# Substitutions in a minibinder against a HIRAN domain-containing protein

The target is a HIRAN domain-containing protein from Novosphingobium.

Target sequence: MLEGFFKGLHRIGTRPVADESLAEGLIVLLQGQQTFPLELVGTGRRQSEIALIANREGACTQRHHCLAVLSIDPAIPANRPNVAAYIEGVHVGYLPSYLSTRYREWLKSWSLCRASVHCRAMLHAERTVIGGGLGEYRVKLDVEVPFRMTTIQA

Starting binder sequence: SLAAKIRKLGEMPPEEREPDKKTILFLAKSKNPKRREVILRTLKEMDDPDIKELLRRVEEIIRQ

Predicted complex (target, then binder):
Amino acid sequence: MLEGFFKGLHRIGTRPVADESLAEGLIVLLQGQQTFPLELVGTGRRQSEIALIANREGACTQRHHCLAVLSIDPAIPANRPNVAAYIEGVHVGYLPSYLSTRYREWLKSWSLCRASVHCRAMLHAERTVIGGGLGEYRVKLDVEVPFRMTTIQA
Amino acid sequence: SLAAKIRKLGEMPPEEREPDKKTILFLAKSKNPKRREVILRTLKEMDDPDIKELLRRVEEIIRQ
């Protein structure tokens, strides 16, 4: 399963070129505890795309586990949510501003600016009280803070 | 920079180093020669018994 995910992931974040040879070819999975504590922001405007991903194998999926790729959006100021998350090549949201800042600092401190950074994600919608249909999808990441990594075979 | 991050490890109390030690060991498992060289060279510059043990563990990983 994990090997197939990495064949399909092509997005690479934009970053300064210092120490670029140190991170070349490195694929990083952020470590988590299967608790999915980190909720993305900016997902409300992307609900139709998120729902298509969540329901690819069946309608009305409440929980869809997948893999996200994190990429810095250089057009967004450093004091804003500027770390974008992509699932299956689709932009689904951003890390909150506070975590975007911590993520960028963590990458720079370890010379990981050229690395392909992945994390486990879950698309989660609950049934509404009225009508019984699904509410909006939230996108949750299984990522510890402070950030830690594991190796995924290159 | 990776070297600066590793040097900063020596400024931390030994009991607070474990997460960063795990990261260094993880990075050493990658077969990137330049990264391994930076890790080895920087650890060798440091005169701390805890860091010398980390260096030994990195050397063991690289031999594999």

Every structure and outcome here is a model's prediction about the interface, and none is a laboratory measurement.

1. The first mutant carries I24->F in binder helix 2, where the isoleucine rests against target W110. Predicted binding is essentially unchanged from the parent, the best design so far, so I24 stays. The phenylalanine meets the same tryptophan and finds no other partner, which suggests that a ring adds little to the existing nonpolar contact.

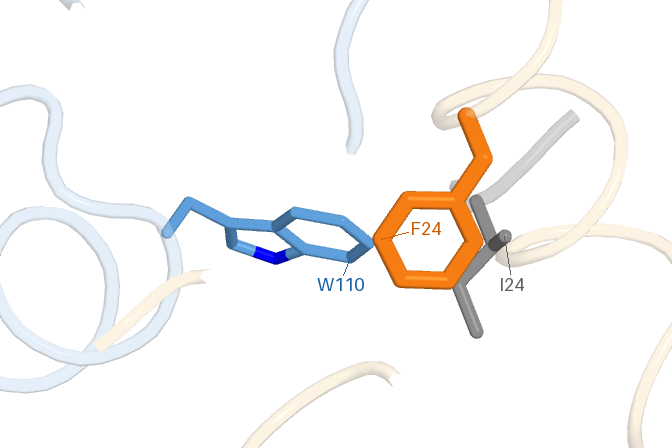
Binder I24->F beside target W110, with the old side chain in gray, the new one in orange and the target in blue. These views use one predicted model apiece and draw its polar contacts as dashes; some don't hold up in repeat predictions, and the text doesn't count them.

2. R35->V replaces a helix 3 arginine that grazes target L22, A23 and L26. The substitution is computed to be unfavorable and is dropped. The mutant cannot be placed reliably on the target, so its contacts are unknown. One possibility is that valine is too short to reach this nonpolar loop as the long arm of arginine does.

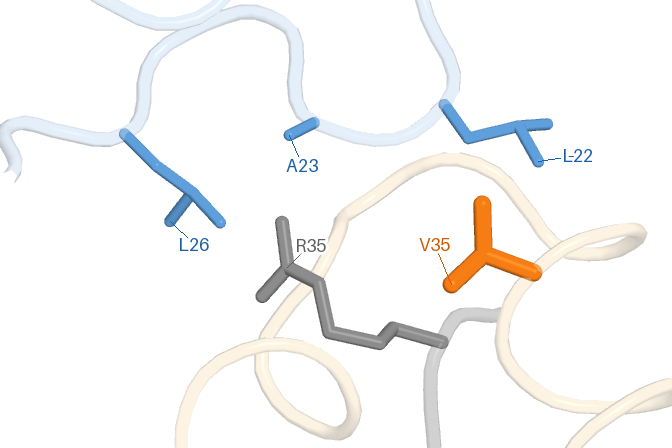
Binder R35->V with target L22, A23 and L26.

3. At the binder's N-terminus, S1->T alters a residue in light contact with target K108, S109 and S111. Mutant and parent are about level by the score, and serine is retained. Threonine brushes the same residues, keeping a hydroxyl while its extra methyl group apparently finds nothing useful to do.

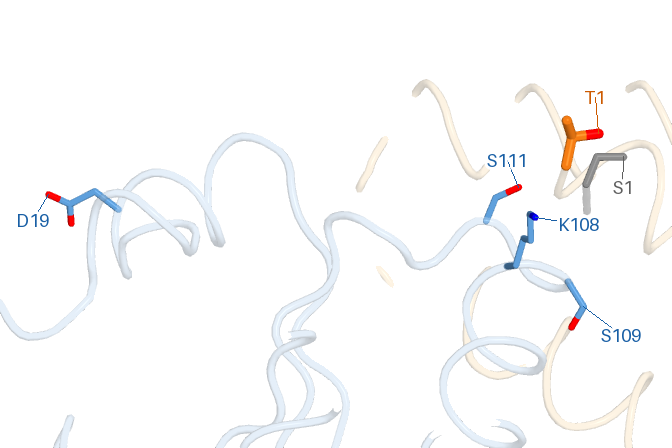
Binder S1->T near target K108, S109 and S111.

4. Binder T23, in helix 2, lies against target W110 and M149. With T23->I, predicted binding is reduced, and the parent stands. No dependable bound arrangement emerges to explain the loss. Although both target partners are hydrophobic, the space may not accept added bulk on a side chain that branches so close to the backbone.

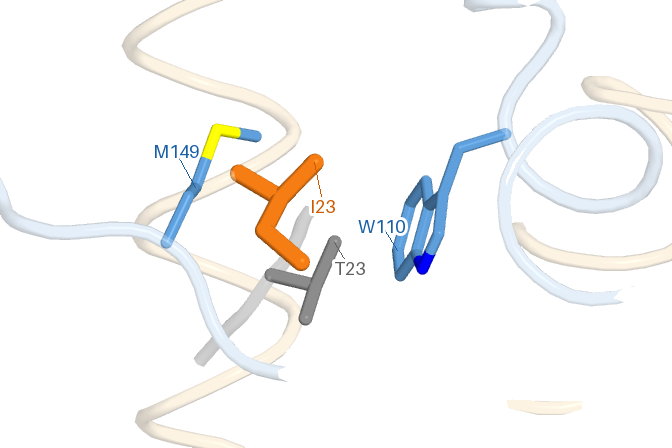
Binder T23->I with target W110 and M149.

5. F26->W enlarges a helix 2 ring that sits on target M149, T150 and T151. The change is computed to be neutral and is not carried forward. Tryptophan keeps target M149 and T151, gives up T150 and reaches target L26, I27 and V28. The wider footprint brings no predicted advantage, perhaps because fitting the larger ring has a cost of its own.

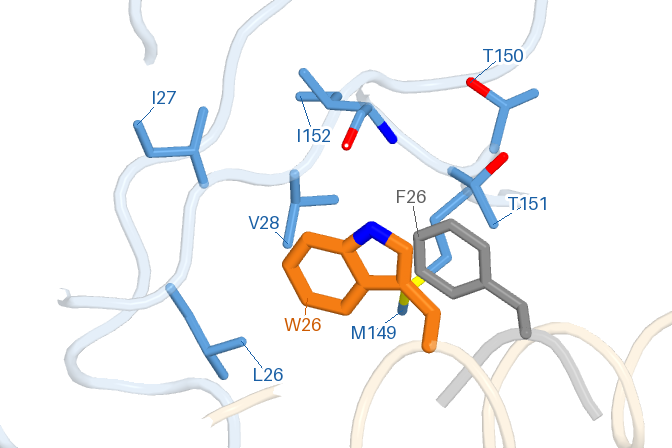
Binder F26->W among target L26, I27, V28, M149, T150 and T151.

6. This mutant combines L2->H in helix 1 with R35->W in helix 3. In the parent, L2 lies against target W110 and hydrogen bonds through its backbone to target S111, while R35 skims target L22, A23 and L26. The pair is inferior by the score, and neither substitution is kept. The binder's position on the target becomes uncertain. Either the polar histidine or the bulky tryptophan could be responsible, and this mutant alone cannot separate them.

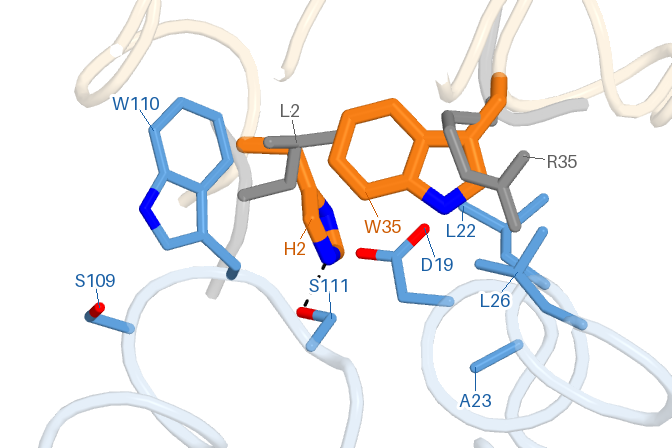
Binder L2->H and R35->W with target L22, A23, L26, W110 and S111.

7. L2->H is now made alone, replacing the leucine that touches target W110 and makes a backbone hydrogen bond to target S111. Predicted binding is reduced, so leucine stays. Again the complex has no well-defined arrangement. Histidine is thus enough to cause a loss, probably because its polar ring is a poor substitute for a hydrocarbon beside the tryptophan. The separate effect of R35->W remains unknown.

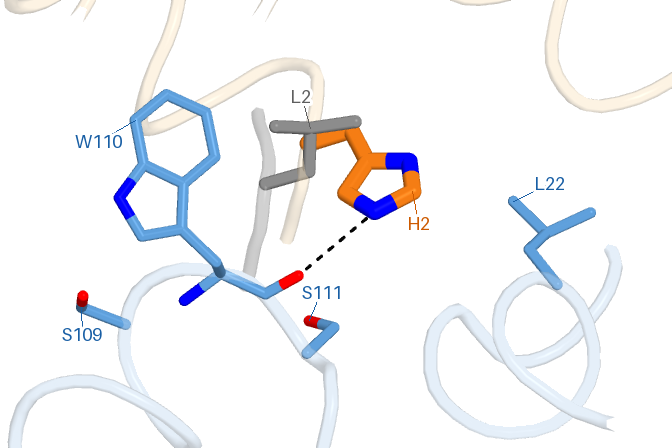
Binder L2->H near target L22, S109, W110 and S111.

8. V38->A trims a helix 3 residue that has no consistent contact with the target. The score does not meaningfully distinguish mutant from parent, and valine remains. Alanine is likewise out of steady contact, so in this parent the position seems to contribute little to the interface.

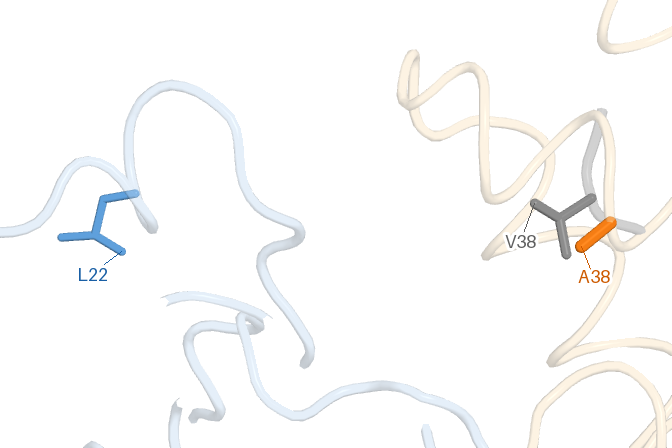
Binder V38->A with target L22.

9. In the binder loop before helix 3, N32->W replaces an asparagine at the fringe of target S21, L22 and E24. Predicted binding is about the same, and the parent is retained. The tryptophan leans on target R114, and binder L27 picks up target M149. These gains may simply be offset by the loss of the asparagine's light contacts.

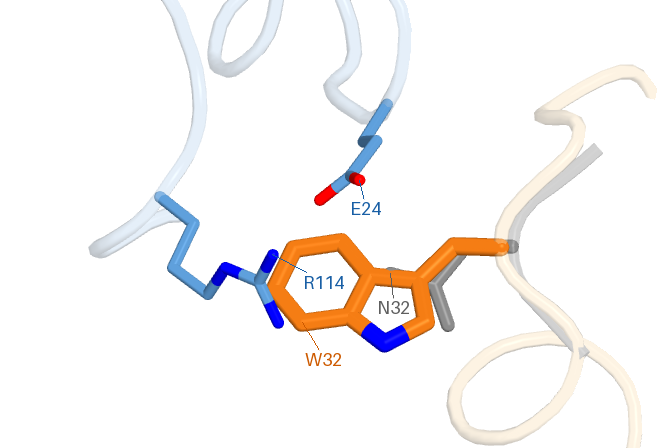
Binder N32->W with target E24 and R114, the old binder superimposed on the new pose.

10. K5->M changes a helix 1 lysine that lies along target S109 and W110. Predicted binding is greatly improved, and this mutant becomes the parent. Methionine has the same partners, while elsewhere binder L27 gains contact with target M149 and binder V38 with target L22. A likely reason is that methionine preserves a long, flexible side chain but removes a charge that is costly to shield from water, letting the binder settle more closely around the tryptophan.

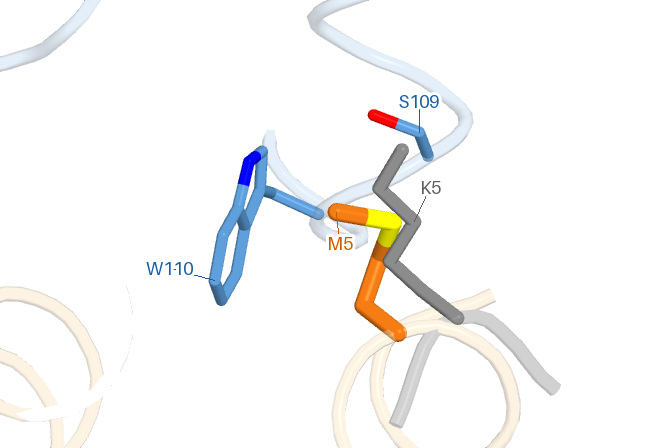
Binder K5->M beside target S109 and W110.

11. I62->Q puts a polar side chain in helix 4, where the isoleucine has no lasting contact with the target. It is computed to be strongly unfavorable and is discarded. Glutamine makes no steady target contact either, yet the interface changes. Binder N32 and R35 lose the parent's hydrogen bonds to the backbone of target S21 and L22, respectively, and binder V38 leaves target L22. The effect appears indirect, and I62 may support the helix packing that positions those residues.

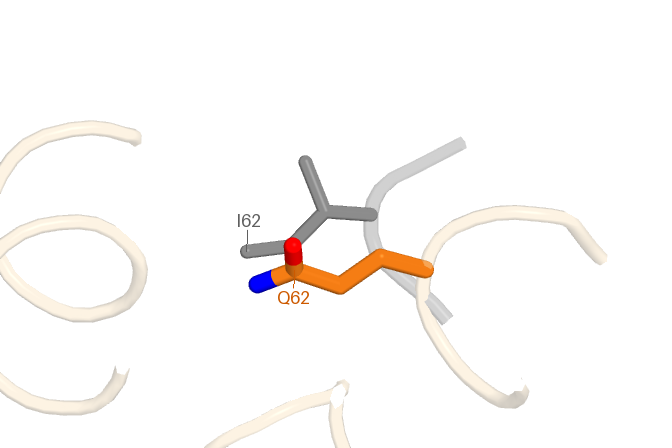
Binder I62->Q, with no target residue near enough to be drawn.

12. F26->I and R35->M are made together. In the parent, F26 rests on target M149 and T151, and R35 both lies against target L22 and hydrogen bonds to its backbone. The double mutant is superior by the score and becomes the parent. Binder I26 contacts target M149, T150 and I152, and binder M35 spreads over target L22, A23 and L26. The arginine's hydrogen bond is gone, as are the bond from binder N32 to target S21 and the contact of binder K22 with target T151. Better nonpolar fit plausibly outweighs these losses, but neither substitution can be credited alone.

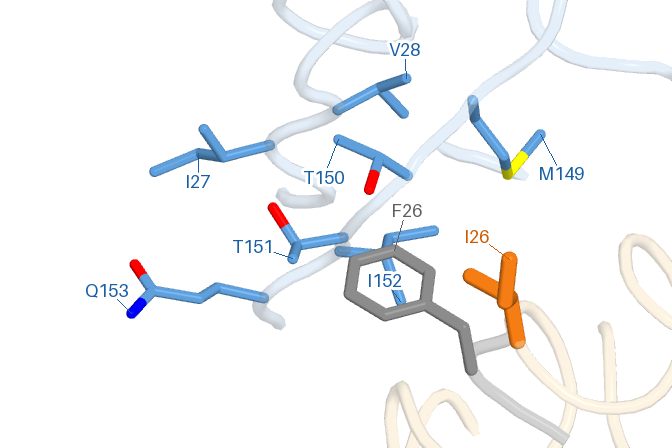
Binder F26->I with target M149, T150, T151 and I152.

13. Binder D20, in helix 2, touches target W110 and forms a salt bridge with target R148. D20->Q sharply reduces predicted binding, and aspartate is kept. The model gives no trustworthy placement for the mutant. Glutamine is neutral and longer, so losing the charge pairing is a reasonable explanation, although a poorer fit beside the tryptophan could also contribute.

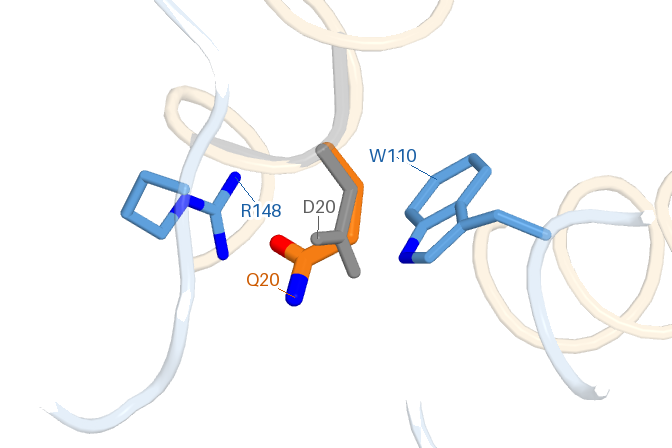
Binder D20->Q with target W110 and R148, the mutant superimposed on the parent's pose.

14. T23->M lengthens the helix 2 side chain that meets target W110 and M149. Predicted binding is effectively unchanged, so threonine stays. Methionine retains both partners and extends to target W106 and R148, and binder S1 gains a backbone hydrogen bond with target K108. Since isoleucine is unfavorable here in an earlier parent, shape may matter more than hydrophobicity, with the unbranched methionine able to bend into the available space.

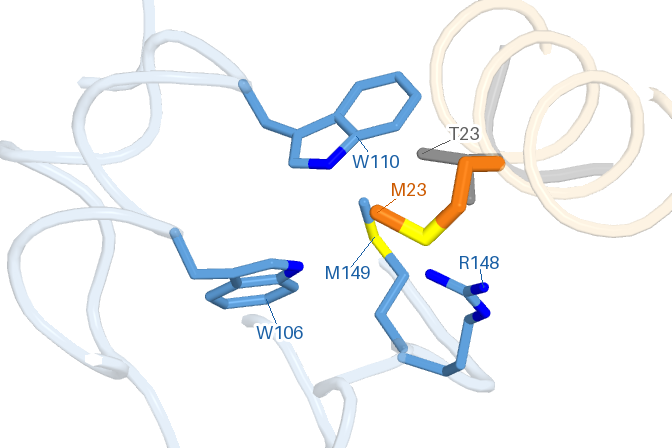
Binder T23->M among target W106, W110, R148 and M149.

15. S1->V and L2->P alter the binder's N-terminal end. The parent's S1 shares a backbone hydrogen bond with target S109, and its L2 contacts target L22 and W110 while bonding through its backbone to S111. By the score the mutant is far inferior, and both substitutions are dropped. V1 makes backbone hydrogen bonds with target K108 and S109. P2 touches target L22, W110 and S111, but the bond to S111 disappears, and binder M35 loses target A23 and L26. Proline has no backbone NH to donate, making it the likelier cause, though the two changes are not separated.

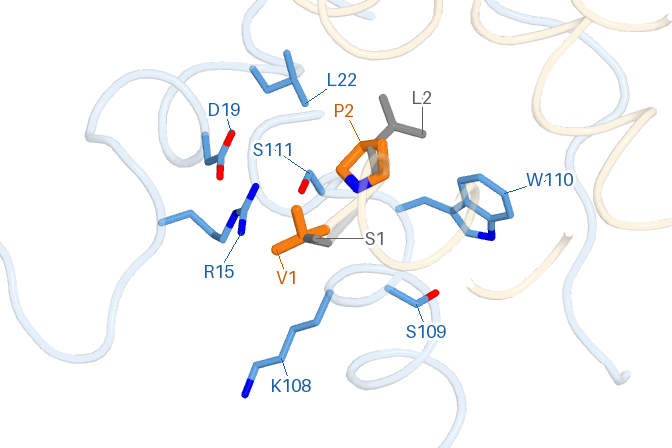
Binder S1->V and L2->P near target L22, K108, S109, W110 and S111.

16. M35->V shortens the helix 3 residue that spans target L22, A23 and L26. The substitution is computed to be unfavorable, and methionine remains. Valine holds only target L22, and a new contact between binder K31 and target A154 does not make up the difference. Together with mutant 2, this suggests that position 35 needs length as well as nonpolar character.

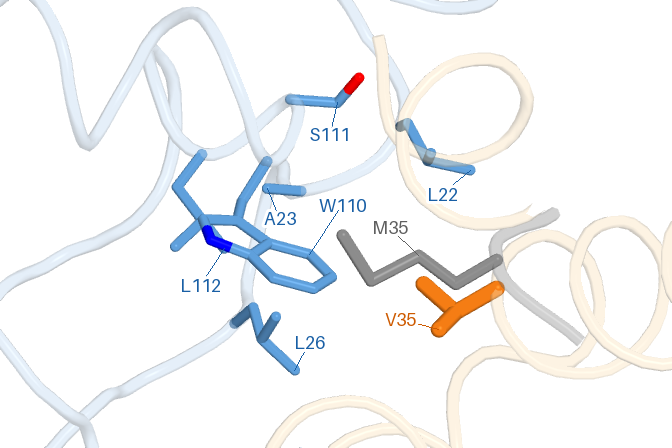
Binder M35->V with target L22, A23 and L26.

17. L2->G removes the side chain that touches target L22 and W110, at a residue whose backbone bonds to target S111. Predicted binding is greatly reduced, and the parent stands. Glycine keeps the hydrogen bond but loses both nonpolar contacts, and binder M35 parts from target L26. The backbone bond alone is apparently insufficient, and glycine may also loosen the start of helix 1.

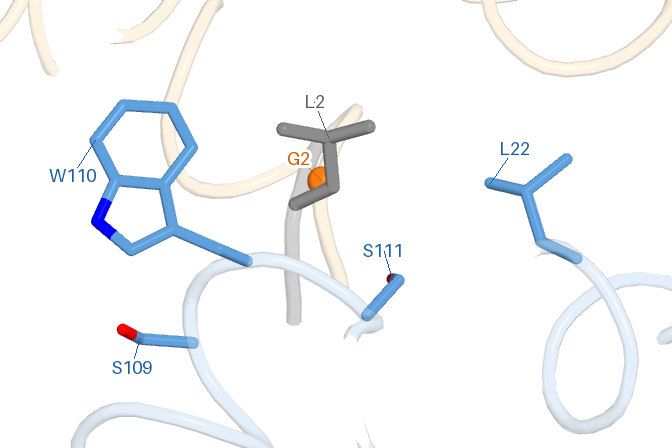
Binder L2->G near target L22, S109, W110 and S111.

18. In helix 3, K34->N replaces a lysine that rests against target V17. Predicted binding is improved, and the mutant becomes the parent. Asparagine touches the same valine, so the contacts do not explain the gain. A shorter, uncharged side chain may be easier to accommodate beside this nonpolar residue.

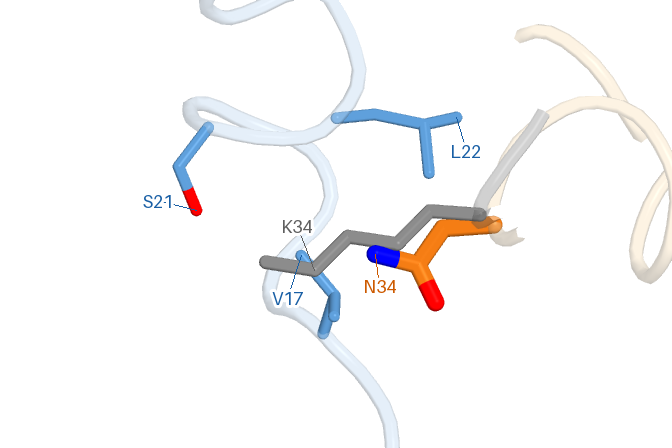
Binder K34->N with target V17, S21 and L22.

19. L2->M exchanges the leucine that contacts target L22 and W110 and bonds through its backbone to S111. The result is computed to be neutral, and leucine is retained. Methionine preserves these interactions and also lies against target S111, while binder L27 gains contact with target W110. Compared with histidine, proline and glycine, it probably supplies what leucine does: a sizeable hydrophobic side chain on a backbone that can donate a hydrogen bond.

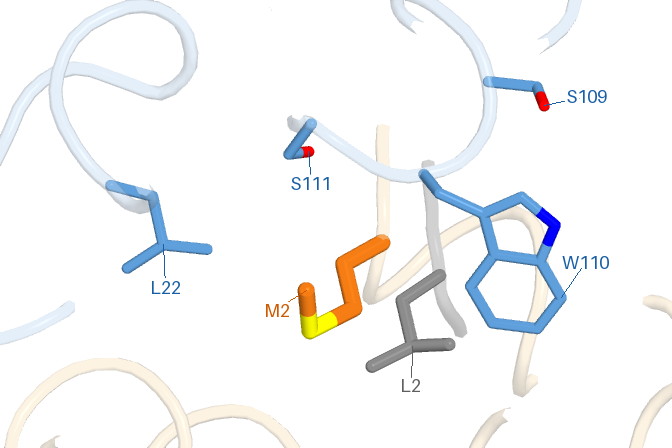
Binder L2->M beside target L22, S109, W110 and S111.

The best design overall is mutant 18, which carries K5->M, F26->I, K34->N and R35->M. It is far superior to the starting binder by the score, and its interface is predicted with confidence.

Final binder sequence: SLAAMIRKLGEMPPEEREPDKKTILILAKSKNPNMREVILRTLKEMDDPDIKELLRRVEEIIRQ

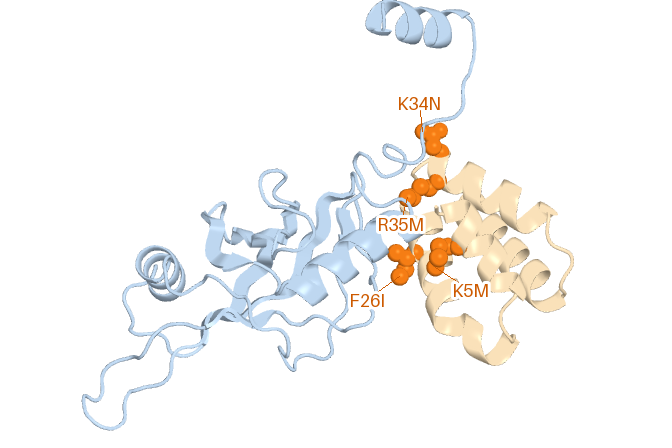
The final complex, with the target in pale blue, the binder in pale orange and the side chains that differ from the start as orange spheres.

The predictions favor a binder that surrounds target W110, here with binder L2, M5, D20, T23 and I24. Position 5 gives the clearest gain, with methionine in place of lysine. Position 2 suits leucine or methionine, with its backbone free to bond to target S111. Position 20 favors aspartate over glutamine, possibly because target R148 is nearby, although the salt bridge is not seen in the final model. Position 23 accepts threonine or methionine, and position 24 isoleucine or phenylalanine.

Two neighboring patches complete the modelled site. Binder I26 and L27 provide nonpolar cover for the stretch from target M149 to T151. The target loop containing L22, A23 and L26 favors a long, flexible side chain at binder position 35, with binder V38 also touching L22. Beside target V17, binder position 34 does better with asparagine than with lysine.

The predictions argue against histidine, glycine and probably proline at binder position 2, isoleucine at 23, valine at 35, and glutamine at 20 or at 62, even though 62 lies away from the target. Larger side chains such as M23, W26 and W32 reach new target residues without improving predicted binding, so what this target appears to reward is a well-matched side chain more than a wider footprint.